User: The target is Dscam12 from Nephilidae: MFYLCFWLYLSFDNDLTTSFYQIIVVSQHYVVEVYDEFVPPGSTAVLRCHIPGFMEEYVSVMAWREEPTGKIIQPTASLGSRYLTFPWGTLHIRNVETSFSHRSYKCQTRNRLTGEVVESTTAGRLIVSGNILHLK

The starting minibinder is: DKKRRAIRTIKNDSKFLLKEAKDPEVKEFLREVQEILKESDSPKEIARRIIKVLLRMLKQSGHLSSEILEIATEFMMILAAAQ

This is the structural model for those sequences.
């Protein structure tokens, strides 16, 4: 793969070689995941959308989906919002309450080359301190 | 010359592969390559147009099969050697 791209670069211009390389990379299988987060009541939970490093240039987080409610959490300009999202892959949830312990979050990503939207295969649960019913 | 041989090789390979192909996406790719070869004798222009076809197909399905990628890589290497 790398050796092939170098050889093509020597034979063709940089734009051609870069375009072909990008097609090869974004055609590869990858998985987007969100892991569980342990947080005390009243504090801020930080959930991370894990995108493989080789896809980080092409794939960004566009929204989060809360389960089981189906609520879509999108970037906001509101300073008072409980939810704050970042395109680099984090969701901040301020003032977490024990009622959040049955909720989970999936990130929704967009590939800027293909326009494809991919939701994470896993949902990150909030495990609020003292909620032992969700421990494994 | 090298350019003419490269184009003839790709033309013959694409014709053979199209006869044997079972995947509709592979057939579509090979048909597009055949059309490109009718319209251009420039290895660089043919390579550029193949890349445009791949990008279009990638946008349509979100993924390209390994068979398409292998065929495209072979064709790109043949064209590069003719430069």
């Amino acid at each position: 793969m790398f050796y092939l791209c170098f050889w093509l670069y020597l034979s063709f211009d940089n734009d051609l070689t870069t375009s072909f390389y990008q097609i090869i990379v974004v055609s590869q299988h990858y998985v987007v995941e969100v892991y569980d987060e342990f947080v005390p009541p009243g504090s801020t939970a930080v959930l991370r959308c894990h995108i493989p490093g080789f896809m980080e240039e092409y794939v960004s987080v566009m929204a989060w989906r809360e389960e089981p409610t189906g609520k879509i959490i999108q970037p906001t300009a509101s300073l008072g919002s409980r939810y704050l999202t970042f395109p680099w892959g984090t969701l901040h949830i301020r003032n977490v309450e024990t009622s959040f312990s049955h909720r989970s979050y999936k990130c929704q990503t967009r590939n800027r080359l293909t326009g494809e939207v991919v939701e994470s295969t896993t949902a990150g649960r909030l495990i609020v301190s003292g909620n032992i019913l969700h421990l494994k | 010359d090298k350019k003419r041989r490269a184009i003839r090789t790709i033309k013959n390979d694409s014709k053979f592969l199209l006869k044997e192909a079972k995947d509709p996406e592979v057939k579509e790719f090979l048909r597009e390559v055949q059309e490109i070869l009718k319209e251009s004798d420039s290895p660089k222009e043919i390579a550029r147009r193949i890349i445009k076809v791949l990008l279009r197909m990638l946008k349509q399905s979100g993924h390209l099969s390994s068979e398409i990628l292998e065929i495209a890589t072979e064709f790109m290497m043949i064209l590069a050697a003719a430069q």

Model: All structures and binding effects here are computed predictions that experiments would have to confirm.

User: How does a design with binder edits L58S, L64M and A80S fare?

Model: It ranks worse. In the parent, binder L58 rests against target I23 and T114, and binder A80 against target W7 and F12. Polar serines may suit these largely nonpolar spots poorly, but the new complex is too uncertain to show this or separate out L64M.

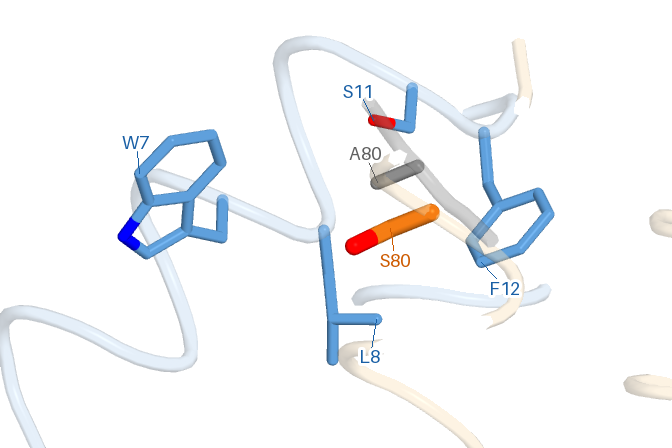
Binder edit A80S, with the old side chain gray, the new one orange, and target W7, L8, S11 and F12 blue. Only one of the repeated predictions is pictured each time, with dashes for its possible hydrogen bonds; some don't hold up in repeat predictions, and the text doesn't count them.

User: What about K59M in helix 3 and L79F in helix 4?

Model: Predicted affinity falls. Binder K59 originally meets target T114, while binder L79 only grazes target F12. Both replacements are hydrophobic, but neither can be placed reliably, so the cause is unclear.

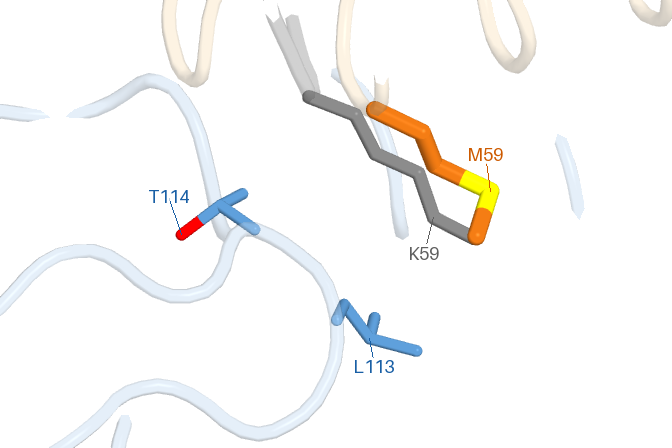
Binder edit K59M near target L113 and T114.

User: And H63T, in the loop between those helices?

Model: Computed binding is about unchanged, and the parent stays. Both residues hydrogen-bond to the backbone of target S27, which may explain the tolerance.

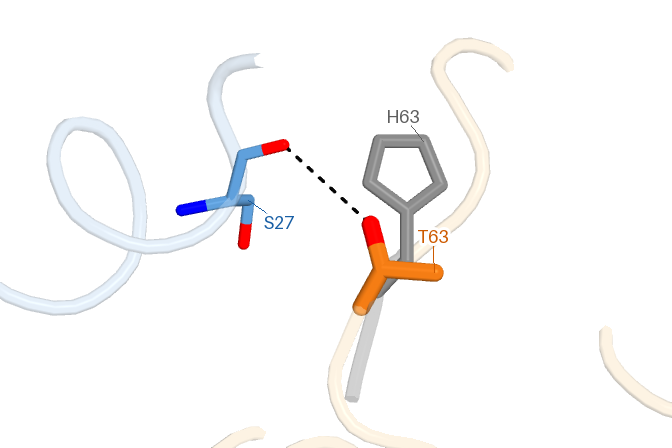
Binder edit H63T beside target S27.

User: What do L58H, K59Y and G62K do?

Model: The design is predicted to bind worse, and its placement is uncertain. Histidine may be too polar to replace binder L58 against target I23, though either of the other edits could contribute.

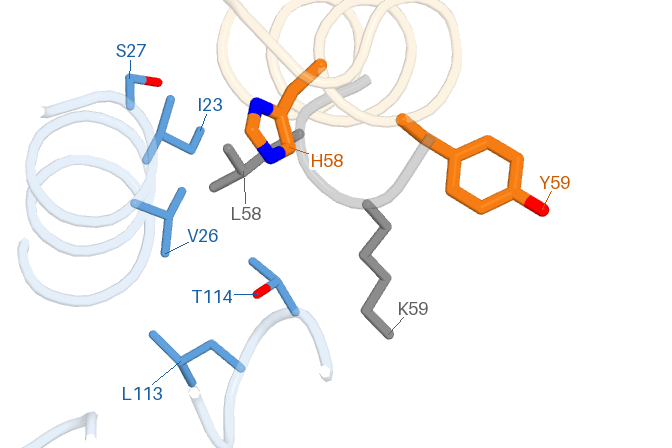
Binder edits L58H and K59Y near target I23, V26, L113 and T114.

User: How about K44R, L55R and L69H?

Model: Computed binding goes down. In the parent, binder K44 forms a salt bridge with target D13, and the two leucines lie by target I23 and I24. Charged or polar groups may be costly beside those isoleucines, but there is no dependable model of the new contacts.

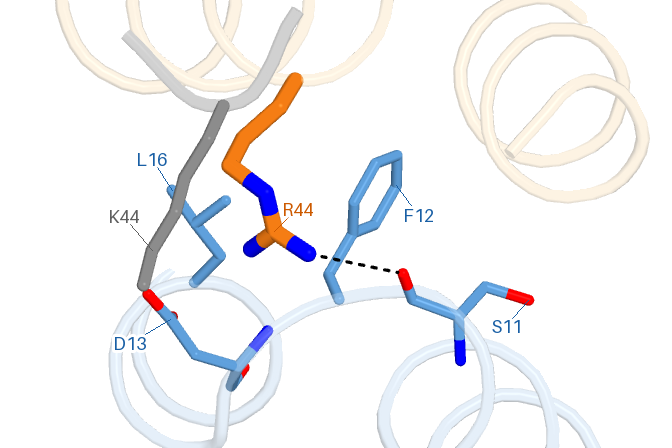
Binder edit K44R near target F12, D13 and L16.

User: What happens with G62F in the loop?

Model: Predicted affinity rises, and this becomes the parent. Glycine hardly reaches target E116, whereas phenylalanine lies against target T114 and E116, probably burying more surface with its ring. Binder L55 also gains contact with target L113.

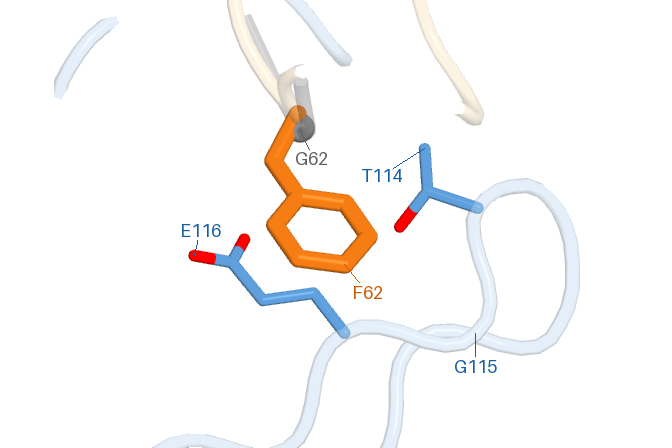
Binder edit G62F beside target T114, G115 and E116.

User: And A47L with K59Y, both in helix 3?

Model: That design ranks far worse. Binder A47 sits against target F12, where leucine may be too bulky. However, the new arrangement is unreliable, and K59Y could also be responsible.

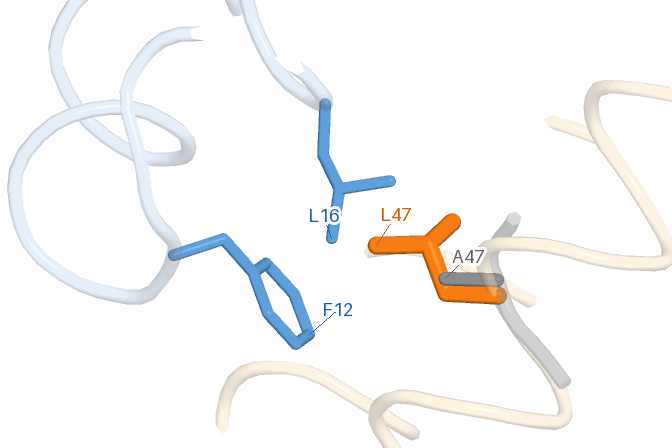
Binder edit A47L near target F12 and L16.

User: What about F16R, S61E and F62G?

Model: Predicted affinity falls. Binder positions 16 and 61 make no lasting target contact before or after. The likelier cause is losing the ring against target T114 and E116, along with binder L55's contact with target L113.

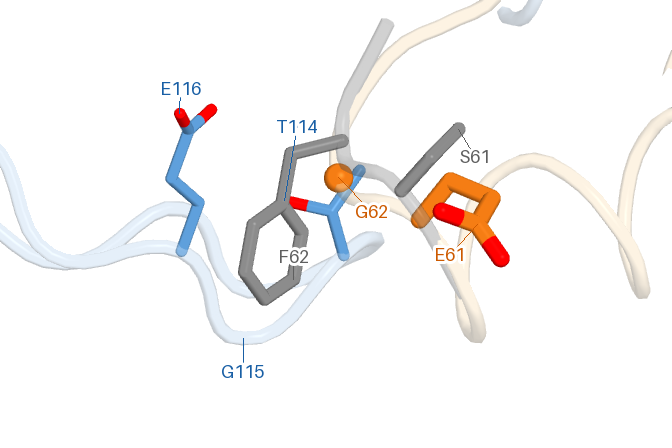
Binder edits F62G and S61E near target T114, G115 and E116.

User: How do L55W in helix 3 and A80G in helix 4 fare?

Model: The design is predicted to bind better, and both edits carry forward. Leucine leans on target L113; tryptophan keeps that contact, adds target Q22, I23 and V26, and hydrogen-bonds to target S19. Its broad ring and NH donor plausibly suit this mixed surface. Glycine loosens contact with target W7 and F12, though its separate effect is unknown.

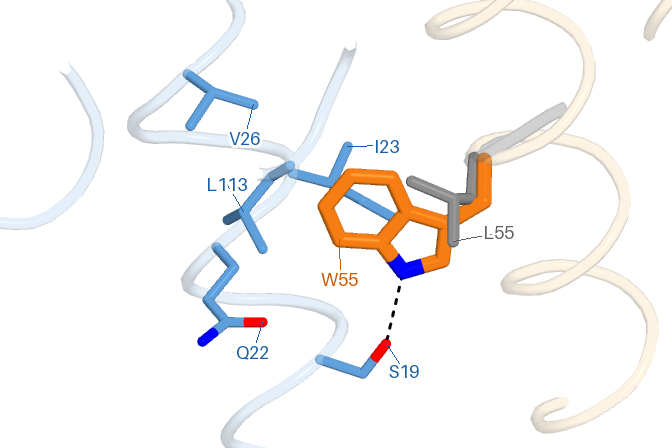
Binder edit L55W among target S19, Q22, I23, V26 and L113.

User: What follows from L54I and L58A in helix 3?

Model: Computed binding goes down. Binder position 54 keeps target I23 but loses F20, while binder position 58 loses target I23 and V26 and only brushes T114. Thinner hydrophobic packing seems to outweigh a new hydrogen bond from binder H63 to target E116.

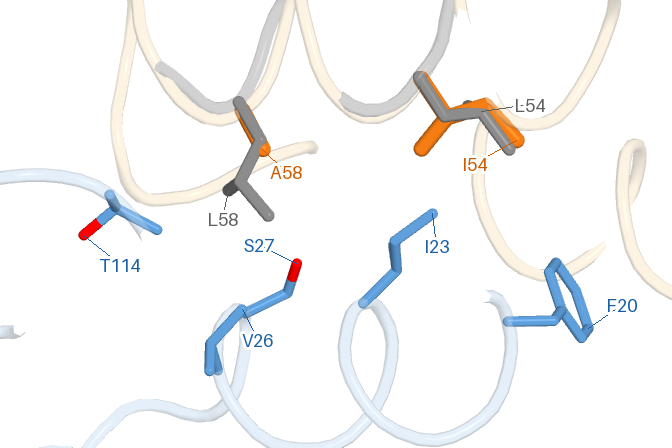
Binder edits L58A and L54I near target F20, I23, V26 and T114.

User: And F62G alone?

Model: It ranks worse. Packing against target T114 and E116 shrinks to a faint touch on E116. This single edit shows that the predictions still favor the ring with binder W55 present.

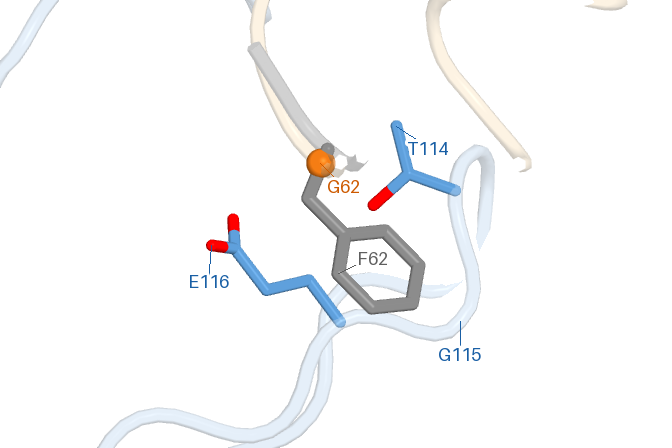
Binder edit F62G beside target T114, G115 and E116.

User: What about W55L, L64V and A72I?

Model: Predicted affinity falls sharply. Leucine retains only target I23 from tryptophan's contacts, a likely cost. Binder position 64 remains peripheral. Binder I72 still meets target F20, but binder L54 no longer does, perhaps because the added bulk shifts the packing.

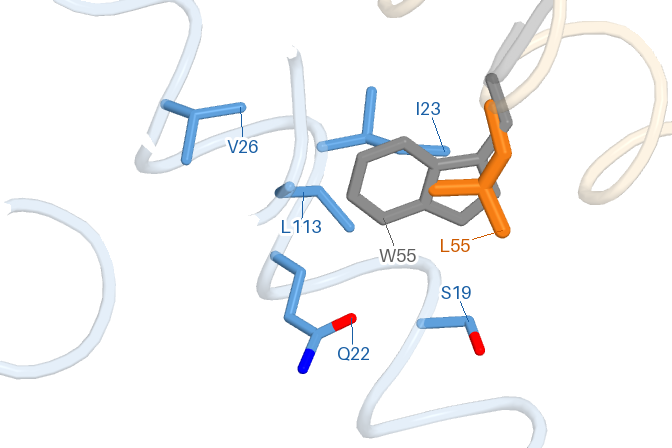
Binder edit W55L among target S19, Q22, I23, V26 and L113.

User: How does a design with I51W, A72Y and G80W do?

Model: It is predicted to bind far worse. In the parent, binder I51 and A72 both contact target F20, and I51 also meets target L16. Three large rings may overcrowd the interface, although the modelled complex is too uncertain to confirm a clash.

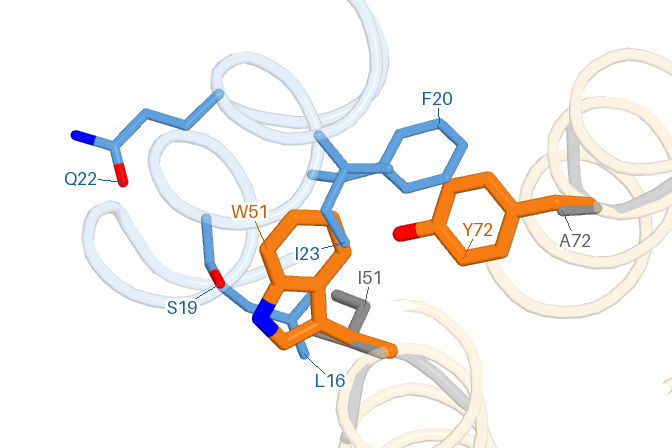
Binder edits I51W and A72Y, overlaid on the parent's pose, near target L16, F20 and I23.

User: What do K59R and L64R change?

Model: The ranking is about level, so the parent stays. Both positions start with only light contact. Binder R59 now hydrogen-bonds to the backbone of target L113, while binder R64 bonds to the backbone of target Q28 and forms a salt bridge with target E116. Binder L58 loses target V26 and T114, which may offset those gains.

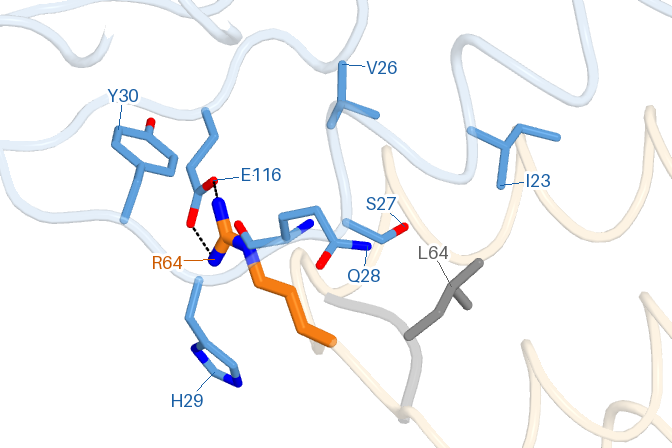
Binder edit L64R near target S27, Q28, H29 and E116.

User: And W55E, F62G and Q83N?

Model: Computed binding goes down steeply. Glutamate keeps only target I23, and glycine scarcely reaches target T114 and E116. Losing both rings probably outweighs the new hydrogen bond from the binder's terminal N83 to the backbone of target S11.

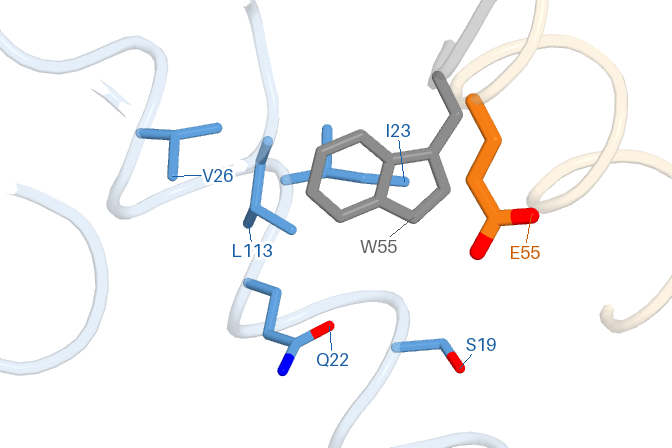
Binder edit W55E among target S19, Q22, I23, V26 and L113.

User: What about D13E in binder helix 1, with R48Y and K52D in helix 3?

Model: This design ranks better and becomes the parent, with all three edits. Arginine only skims target D13 and L16, whereas tyrosine hydrogen-bonds to target D13 and the backbone of L16 and rests against that leucine. Binder M76 also gains target L16. Binder positions 13 and 52 make no stable target contact either way, so tyrosine is the likely contributor, though it is not tested alone.

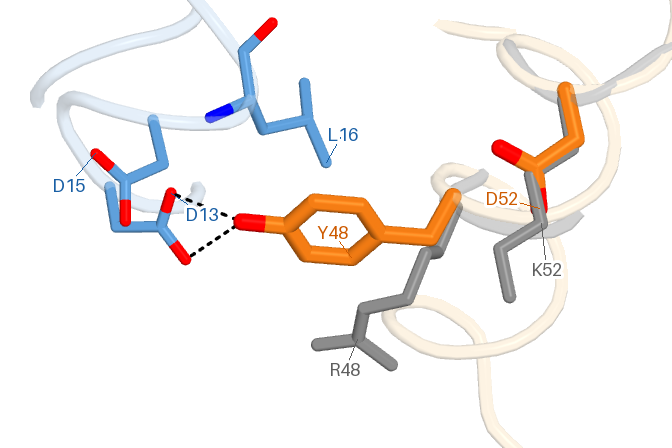
Binder edits R48Y and K52D near target D13, D15 and L16.

User: How does K59D fare?

Model: Predicted affinity falls. Lysine lightly touches target L113 and T114, aspartate touches only T114, and binder H63 gains a hydrogen bond to target E116. These contacts do not explain the drop; an unfavorable change of charge is one possibility.

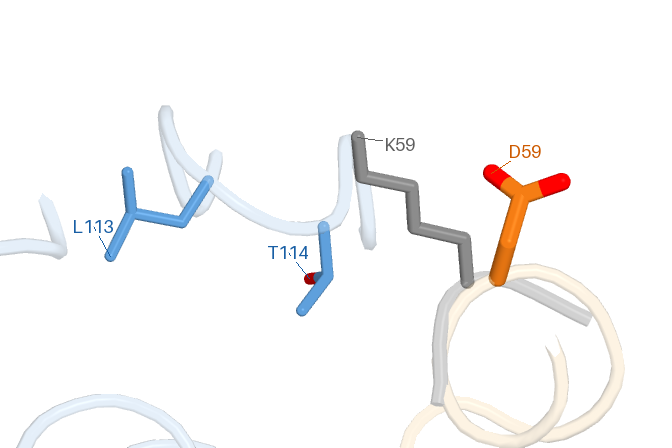
Binder edit K59D near target L113 and T114.

User: And Y48R with W55I?

Model: The design ranks far worse. Arginine keeps contact with target L16 but loses tyrosine's hydrogen bonds, and isoleucine reaches only target I23. Each edit removes a ring that combines packing with hydrogen bonding, so both may contribute.

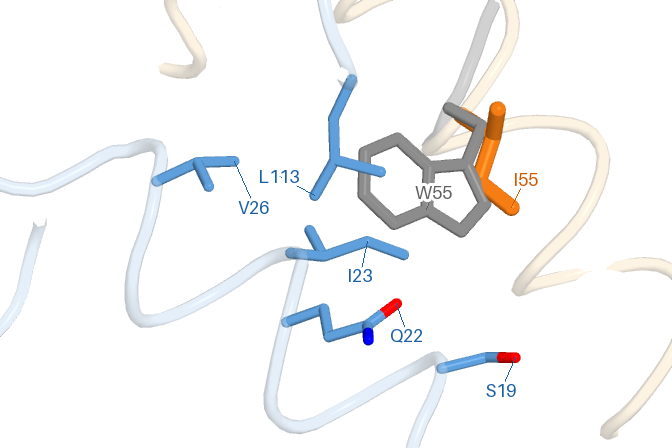
Binder edit W55I among target S19, Q22, I23, V26 and L113.

User: Which design is best overall?

Model: The one carrying D13E, R48Y, K52D, L55W, G62F and A80G ranks far better than the start, and its interface is predicted with confidence.

Its sequence is: DKKRRAIRTIKNESKFLLKEAKDPEVKEFLREVQEILKESDSPKEIAYRIIDVLWRMLKQSFHLSSEILEIATEFMMILGAAQ

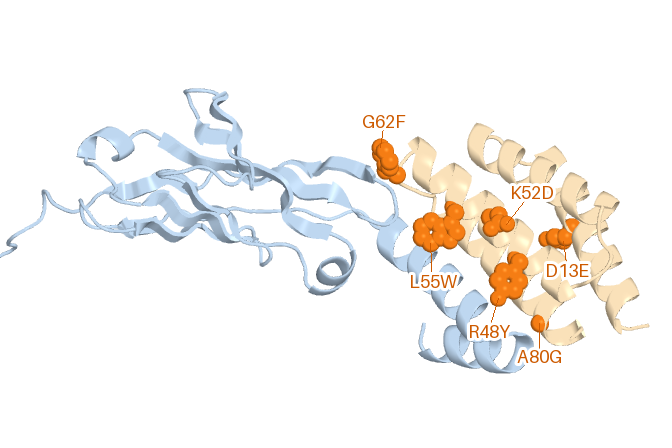
The final complex, with the target pale blue, the binder pale orange and side chains that differ from the start as orange spheres.

User: What does this target want from a binder?

Model: The predictions favor a hydrophobic face on binder helices 3 and 4. Binder I51, L54, L58 and M76 cover target L16, F20, I23 and V26, while the binder's small A47 and A72 fit against target F12 and F20.

They also favor well-placed aromatics on the binder: phenylalanine at 62 against target T114 and E116, tryptophan at 55 spanning target S19, I23 and L113, and tyrosine at 48 bonding to target D13. Only F62 is isolated by single edits; W55 and Y48 draw support from combinations. Binder K44 adds a salt bridge to target D13, and histidine or threonine at binder 63 bonds to the backbone of target S27.

The predictions argue against removing those rings or placing aspartate at binder 59. More tentatively, since these edits come in groups, they disfavor small or polar residues at binder 58 and extra bulk at 47, 51 and 72.